The target was an acyl-CoA dehydrogenase/oxidase N-terminal domain-containing protein from Actinomycetota.

Target sequence, possibly a single domain: MTLPIDASSTAEQAVATVEQWIRAEVPEHWRAAAAEGPRALRTVRTADAYRRWYPTFASSGLVVPGWQPEHGGLGVSGDVARAIETALAPLRLTRLNPLGLNNTAAALFSHGTEQQRLRFLPPIVRNEEKWCQLFSEPGAARTWLHWPLARYATATNG

Starting minibinder sequence: DSSEKLVILSLNGNIQLFASREDAFEAAERFIRRKAADSSDEEAALRRAARNVTIIVLVDDDDD

Co-folded model of the target and the binder:
Amino acid sequence: MTLPIDASSTAEQAVATVEQWIRAEVPEHWRAAAAEGPRALRTVRTADAYRRWYPTFASSGLVVPGWQPEHGGLGVSGDVARAIETALAPLRLTRLNPLGLNNTAAALFSHGTEQQRLRFLPPIVRNEEKWCQLFSEPGAARTWLHWPLARYATATNG
Amino acid sequence: DSSEKLVILSLNGNIQLFASREDAFEAAERFIRRKAADSSDEEAALRRAARNVTIIVLVDDDDD
Repeated sequence: MTLPIDASSTAEQAVATVEQWIRAEVPEHWRAAAAEGPRALRTVRTADAYRRWYPTFASSGLVVPGWQPEHGGLGVSGDVARAIETALAPLRLTRLNPLGLNNTAAALFSHGTEQQRLRFLPPIVRNEEKWCQLFSEPGAARTWLHWPLARYATATNG
Repeated sequence: DSSEKLVILSLNGNIQLFASREDAFEAAERFIRRKAADSSDEEAALRRAARNVTIIVLVDDDDD
């Protein structure tokens, strides 16, 4: 459920709501381990458990609080988004799908239509659609000469 | 499943969006060949031009 934080929220109101969400939705043993440090957290918070929990993070709007709600955020100002990030930082909540969230999203905001943003941004935030960068290999220059069929290997996910 | 596709092509920092990998790769190839056309060492020129090309694609879903 998207949190009750919006463009009219002050930084103080937003942080209070985030702190309540943390207590309610972030497992206590993750919070305790995060307080000890990143090594303790990696021992306690397995990759599989984090992926299963991640929809809770994505549905809150806190993955990208500055994005509009229709794209998966909360529509808050830059100042409020920074305050939210500061409140979240001790928990070390890793954002999944970094190529999607950074590279694809930047291209969509700069060069996409609103229809494309509505189609692609929410699944990026929810980690349902992953993006990757394709690389050329040494010698791939001759593959370019044989277009029209692309011959580049799919890059590993970053 | 969604049938809509999106491919992001960066040519020397200039972004273009495509609905298909084929169109994006064709545009990338034209850019690379044009940049290499003035070189006496074609392979080296093609490799240099390719470093200015970035292609970002949606990974196919492994779930049924």

All structures and outcomes here were computed, and none was tested by experiment.

## Variant 1

The binder received F to L at position 25, E to Q at 26 and L to A at 58. Predicted binding was essentially unchanged, so the starting design remained the incumbent.

In the first helix, F25 had rested against target L134, W147 and A150, whereas L25 found no stable partner. Position 26 made no lasting contact either way. In the third strand, A58 kept target W131 but lost E129. These lost contacts apparently mattered little here.

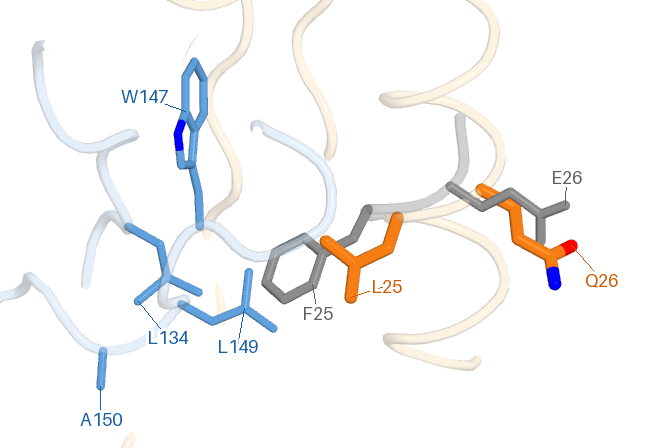
F to L at 25 and E to Q at 26 near target L134, W147 and A150, with old side chains gray, new ones orange and target residues blue. These views use one predicted model apiece and draw its polar contacts as dashes; the description keeps to bonds found in a majority of the models.

## Variant 2

The mutations were L to V at position 17, E to I at 26 and L to V at 46. The variant was expected to be a much weaker binder and was discarded.

In the second strand, V17 still met target H111. In the second helix, position 46 exchanged target A141 for W144 and L145, while I26 stayed unengaged. The contacts did not explain so large a loss, although the two new β-branched residues may have suited their helices poorly.

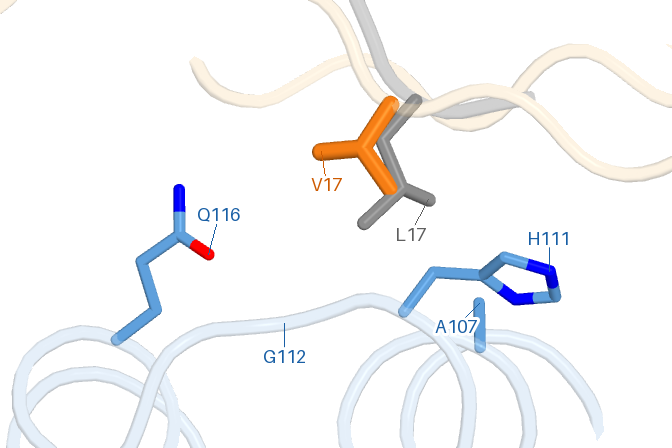
L to V at 17, with target A107, H111 and Q116.

## Variant 3

This variant combined K to R at position 5, E to R at 22 and V to W at 57. The predicted effect was neutral, and the incumbent stayed.

In the third strand, W57 preserved the backbone hydrogen bond to target C132 and now lay against that residue as well as L134. Binder E4 gained a salt bridge to target R119, while R5 and R22 contributed little contact. The additions brought no net benefit.

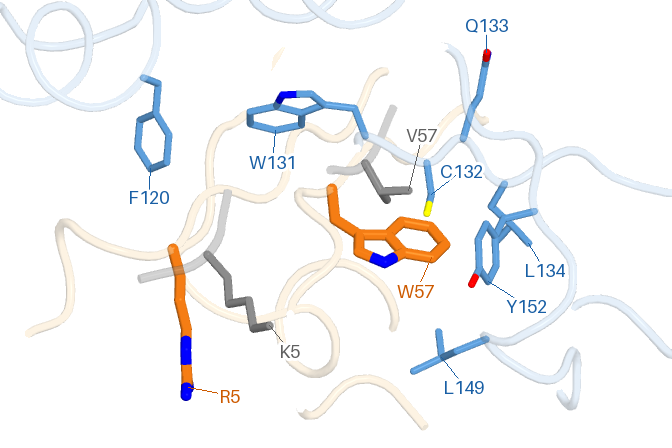
V to W at 57 and K to R at 5, with target F120, C132 and L134.

## Variant 4

The changes were R to M at position 33, A to G at 50 and I to W at 55. Their predicted effect was strongly negative, and they were dropped.

The complex could no longer be modelled reliably. Previously, binder R33 had touched target L145, A50 had grazed S136, and I55 had paired backbones with L134. Tryptophan may have crowded that pairing, or glycine may have loosened the second helix.

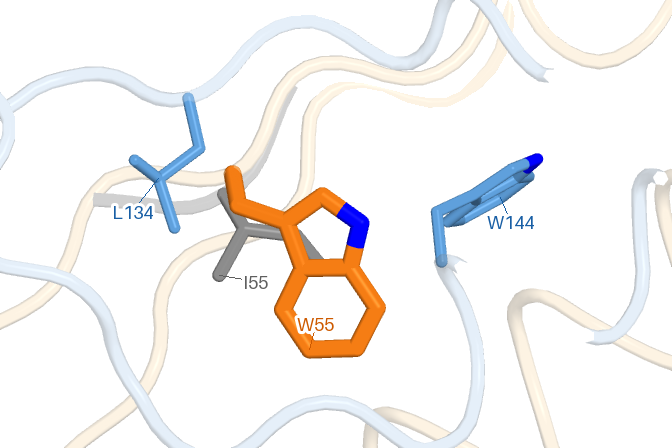
I to W at 55, with target L134 and W144.

## Variant 5

Mutating I to F at position 15 and F to M at 25 left predicted binding about level. Neither change was kept.

In the second strand, F15 met target A106 and A107 instead of H111. Binder M25 retained only target W147. As in variant 1, an aromatic ring at 25 seemed dispensable.

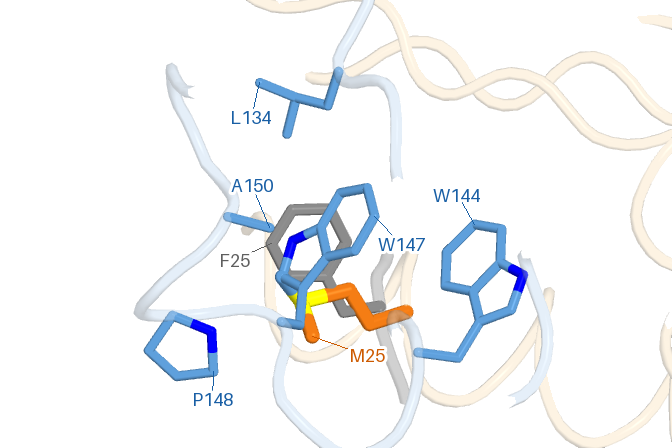
F to M at 25, with target L134, W147 and A150.

## Variant 6

With E to D at position 4 and V to W at 57, the design was predicted to bind more tightly. It became the incumbent.

In the binder's N-terminal loop, E4 had only brushed target R119, whereas D4 formed a salt bridge with it. Binder W57 kept its backbone bond and spread over target C132, L134 and A153. Nearby, binder I56 reached target L99, and L58 reached F120.

Charge pairing and greater hydrophobic burial plausibly helped. However, variant 3 had both W57 and a bridge to R119 without improving, so neither feature alone accounted for the gain.

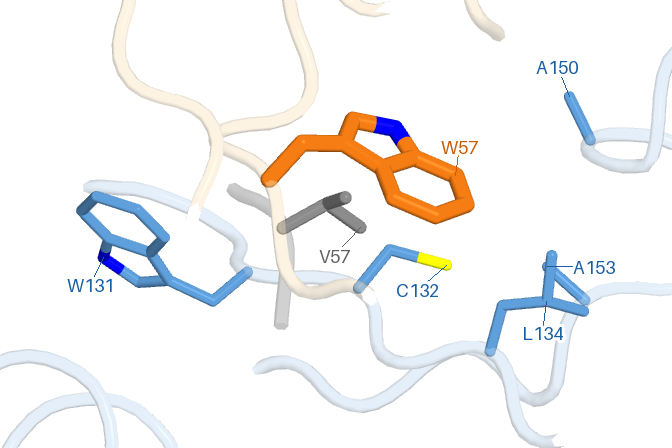
V to W at 57, with target C132, L134 and A153.

## Variant 7

The incumbent received R to E at position 47, I to M at 55 and L to K at 58. The predicted effect was positive, and all three mutations were carried forward.

In the second helix, R47 had simply leaned on target A141. E47 added hydrogen bonds to the backbone of target G139 and A140, a natural role for a carboxylate facing amide groups. Binder A50 also gained a hydrogen bond to target S136, and M55 preserved the contacts with L134 and W144.

Binder K58, with its long aliphatic stem, kept leucine's contacts with target F120, E129 and W131, but brought positive charge near R119. The new hydrogen bonds may have outweighed that repulsion, though no mutation was tested alone.

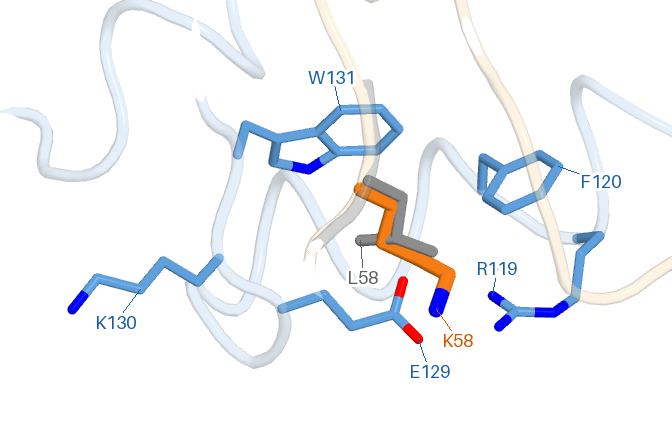
L to K at 58, with target R119, F120, E129 and W131.

## Variant 8

The mutations were S to E at position 3, E to R at 29 and L to E at 46. The variant was predicted to bind about as tightly as the incumbent and was not adopted.

Binder E3 hydrogen-bonded to target Q115, R29 added a bond to the backbone of target L145, and E46 also touched L145. Such bonds may gain little when they merely replace bonds to water.

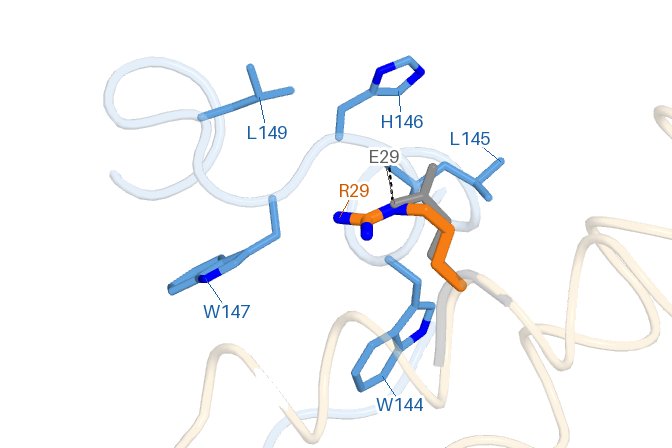
E to R at 29, with target W144, L145 and H146.

## Variant 9

This variant carried I to L at position 15, L to A at 17 and E to D at 29. It was predicted to bind far more weakly and was rejected.

Binder A17 lost leucine's contact with target H111. Binder L15 shifted toward target A106 and A107, with a backbone hydrogen bond to H111, while D29 still touched L145. Both variants that shortened L17 fared badly, suggesting that leucine's reach mattered, although each included other mutations.

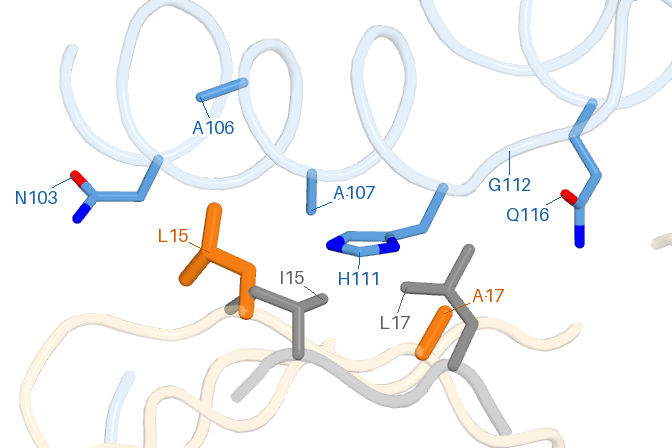
I to L at 15 and L to A at 17, with target A106, A107 and H111.

## Variant 10

The changes were K to E at position 5, E to S at 29 and I to R at 32. A much weaker binder was expected, so the incumbent stood.

In the first helix, R32 kept contact with target W144 and bonded to the backbone of A141, but S29 lost L145. Binder E47 lost its bond to target A140, while position 5 remained marginal. Placing a charge where isoleucine had covered a tryptophan ring was a plausible cost.

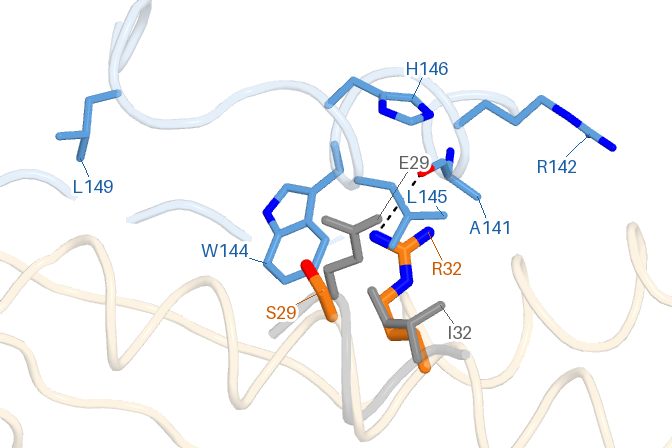
I to R at 32 and E to S at 29, with target A141, W144 and L145.

## Variant 11

Combining F to L at position 25, V to T at 53 and K to G at 58 had a negative predicted effect. The variant was set aside.

Binder L25 kept target W144 and traded L134 for L149, while the more polar T53 still met W144. Binder G58 lost the side-chain contacts with target F120 and E129 and only skimmed W131. Since variant 1 had tolerated L25 and A58, glycine's flexibility or the hydroxyl at 53 seemed likelier causes.

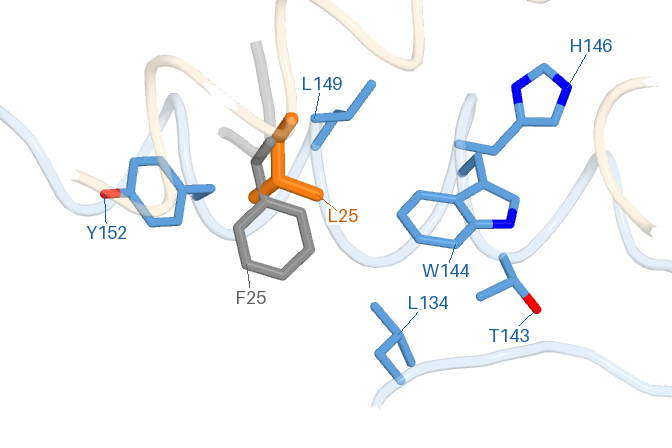
F to L at 25, with target L134, W144 and L149.

## Variant 12

The mutations were R to I at position 48 and V to I at 53. Predicted binding hardly moved, and the incumbent was retained.

Position 48, in the second helix, had no consistent target partner before or after. In the third strand, I53 met target W144 as valine had, so the site apparently accommodated either branched hydrophobic residue.

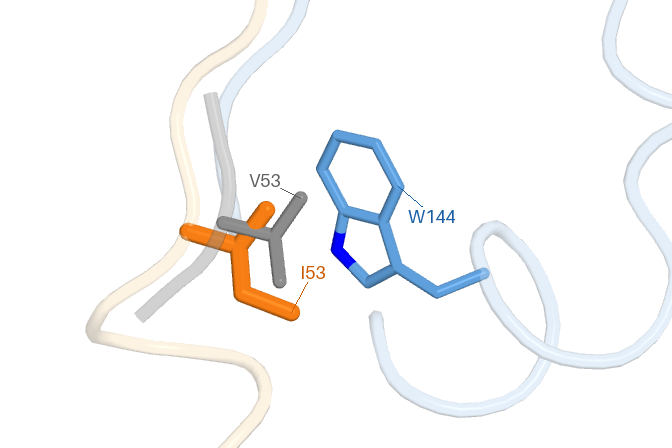
V to I at 53, with target W144.

## Variant 13

This variant joined S to E at position 3, V to I at 53 and T to S at 54. The predicted effect was negligible, and nothing was carried forward.

Binder E3 again bonded to target Q115 without evident benefit, and I53 again met W144. Binder S54 maintained contact with target F135, suggesting that threonine's methyl group was unnecessary.

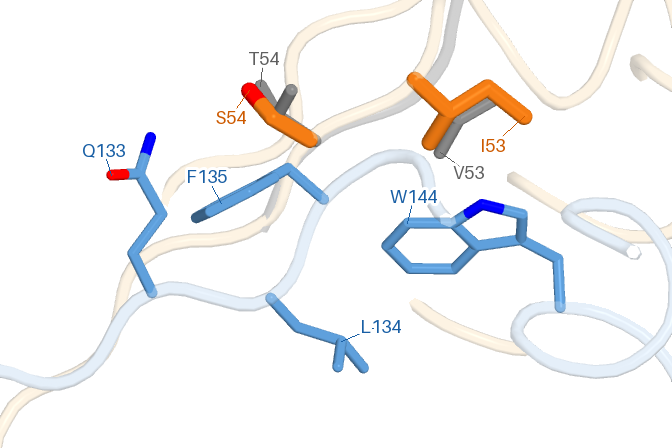
V to I at 53 and T to S at 54, with target F135 and W144.

## Variant 14

With L to T at position 46, W to I at 57 and V to F at 59, the design was predicted to bind more weakly. It did not replace the incumbent.

The backbone bonds to target C132 and K130 survived, but binder I57 lost target Q133 and L134, and F59 lost W131. Binder T46 remained peripheral. Poorer side-chain fit along the paired strands probably contributed.

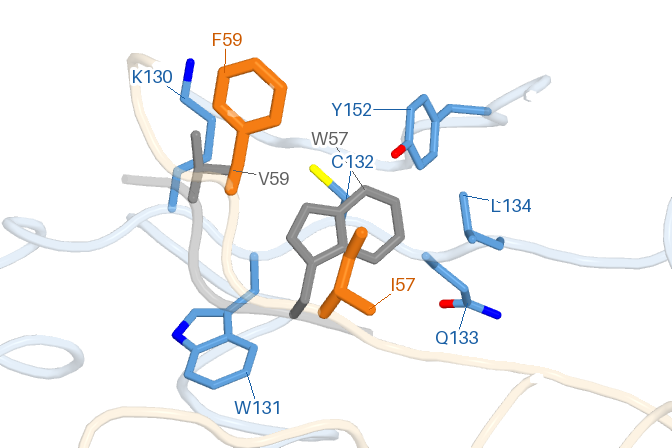
W to I at 57 and V to F at 59, with target K130, W131, C132 and L134.

## Variant 15

The changes were D to E at position 4, E to F at 29 and R to E at 33. The variant was expected to be a weaker binder and was dropped.

Binder E4 preserved the salt bridge to target R119. In the first helix, F29 met target P148 instead of L145, and E33 lost L145 too. Uncovering that leucine may have been costly.

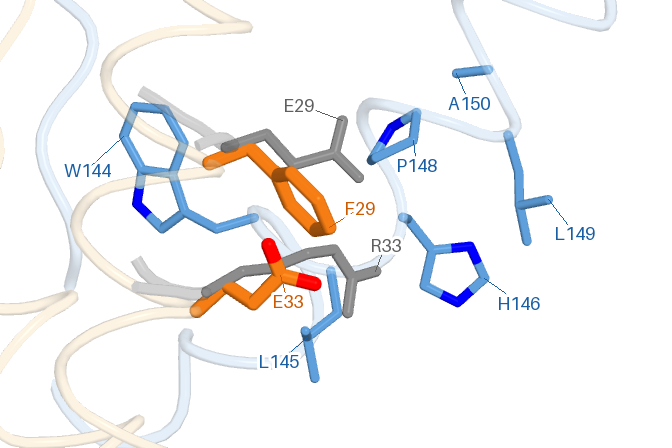
E to F at 29 and R to E at 33, with target L145 and P148.

## Variant 16

The mutations were E to A at position 26 and V to P at 53. The predicted effect was negative, so the incumbent remained.

Binder A26 had no persistent contact, and P53 still touched target W144, but E47 lost its bond to target A140. Proline lacks an amide hydrogen and restricts the backbone, so it may have distorted the third strand.

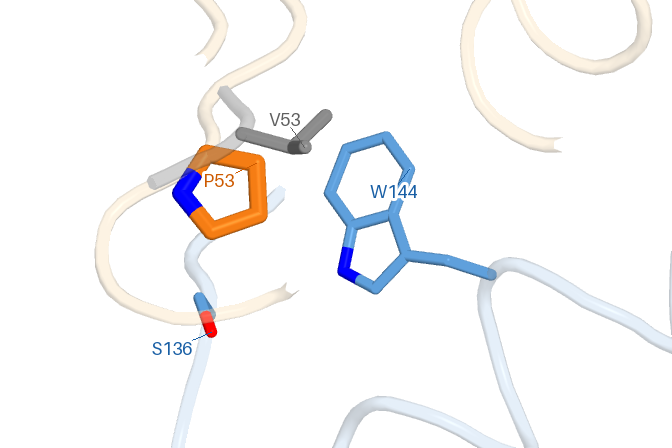
V to P at 53, with target S136 and W144.

## Variant 17

This variant carried I to V at position 8, L to I at 46 and R to T at 51. Predicted binding was comparable to the incumbent's, and the mutations were not kept.

In the first strand, V8 retained target A107 but lost T104. Binder I46 settled against target A141, and T51 lost a faint contact with S136. Binder E47 again lost its bond to target A140, suggesting that this bond was not essential.

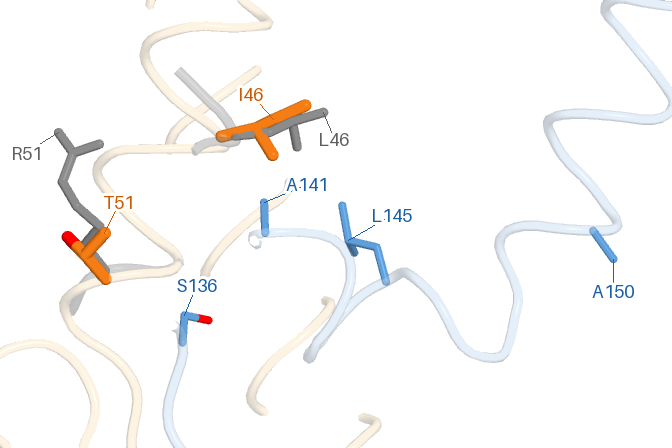
L to I at 46 and R to T at 51, with target S136, A141 and L145.

## What the predictions favored

The best design was variant 7, which carried D4, E47, M55, W57 and K58. Its interface was modelled with confidence, and it was predicted to bind far more tightly than the starting design.

Final sequence: DSSDKLVILSLNGNIQLFASREDAFEAAERFIRRKAADSSDEEAALERAARNVTMIWKVDDDDD

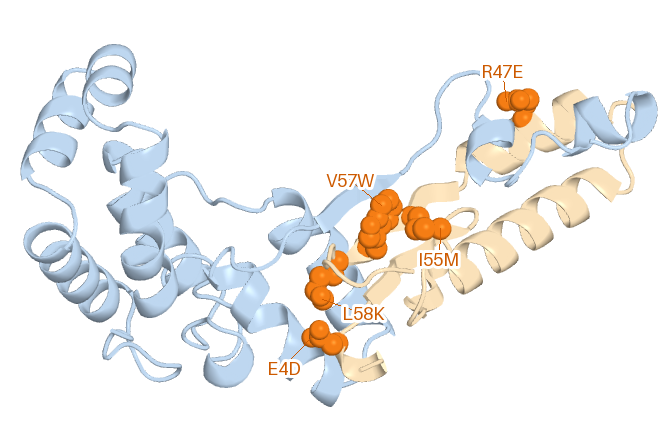
The final complex, with the target pale blue, the binder pale orange and side chains that differ from the start as orange spheres.

The predictions favored a binder that paired the backbone at positions 55, 57 and 59 with target L134, C132 and K130. The best side chains found there were methionine, tryptophan and valine, respectively. Hydrophobic binder residues covered two flanking patches: L6, I8, I15 and L17 faced target helices and neighboring W131, while F25, A28, I32, V53 and M55 surrounded target W144.

At the edges, the favored design placed an acid at 4 against target R119, a glutamate at 47 against the backbone of G139 and A140, and long side chains at 29 and 33 over L145. Binder positions 3, 25, 48 and 54 appeared tolerant of the changes tried.

Because mutations came in groups, the warnings were tentative. The predictions argued against shortening binder L17, putting a charge at 32, introducing tryptophan at 55, enlarging V59, and placing glycine or proline in or just before the pairing strand.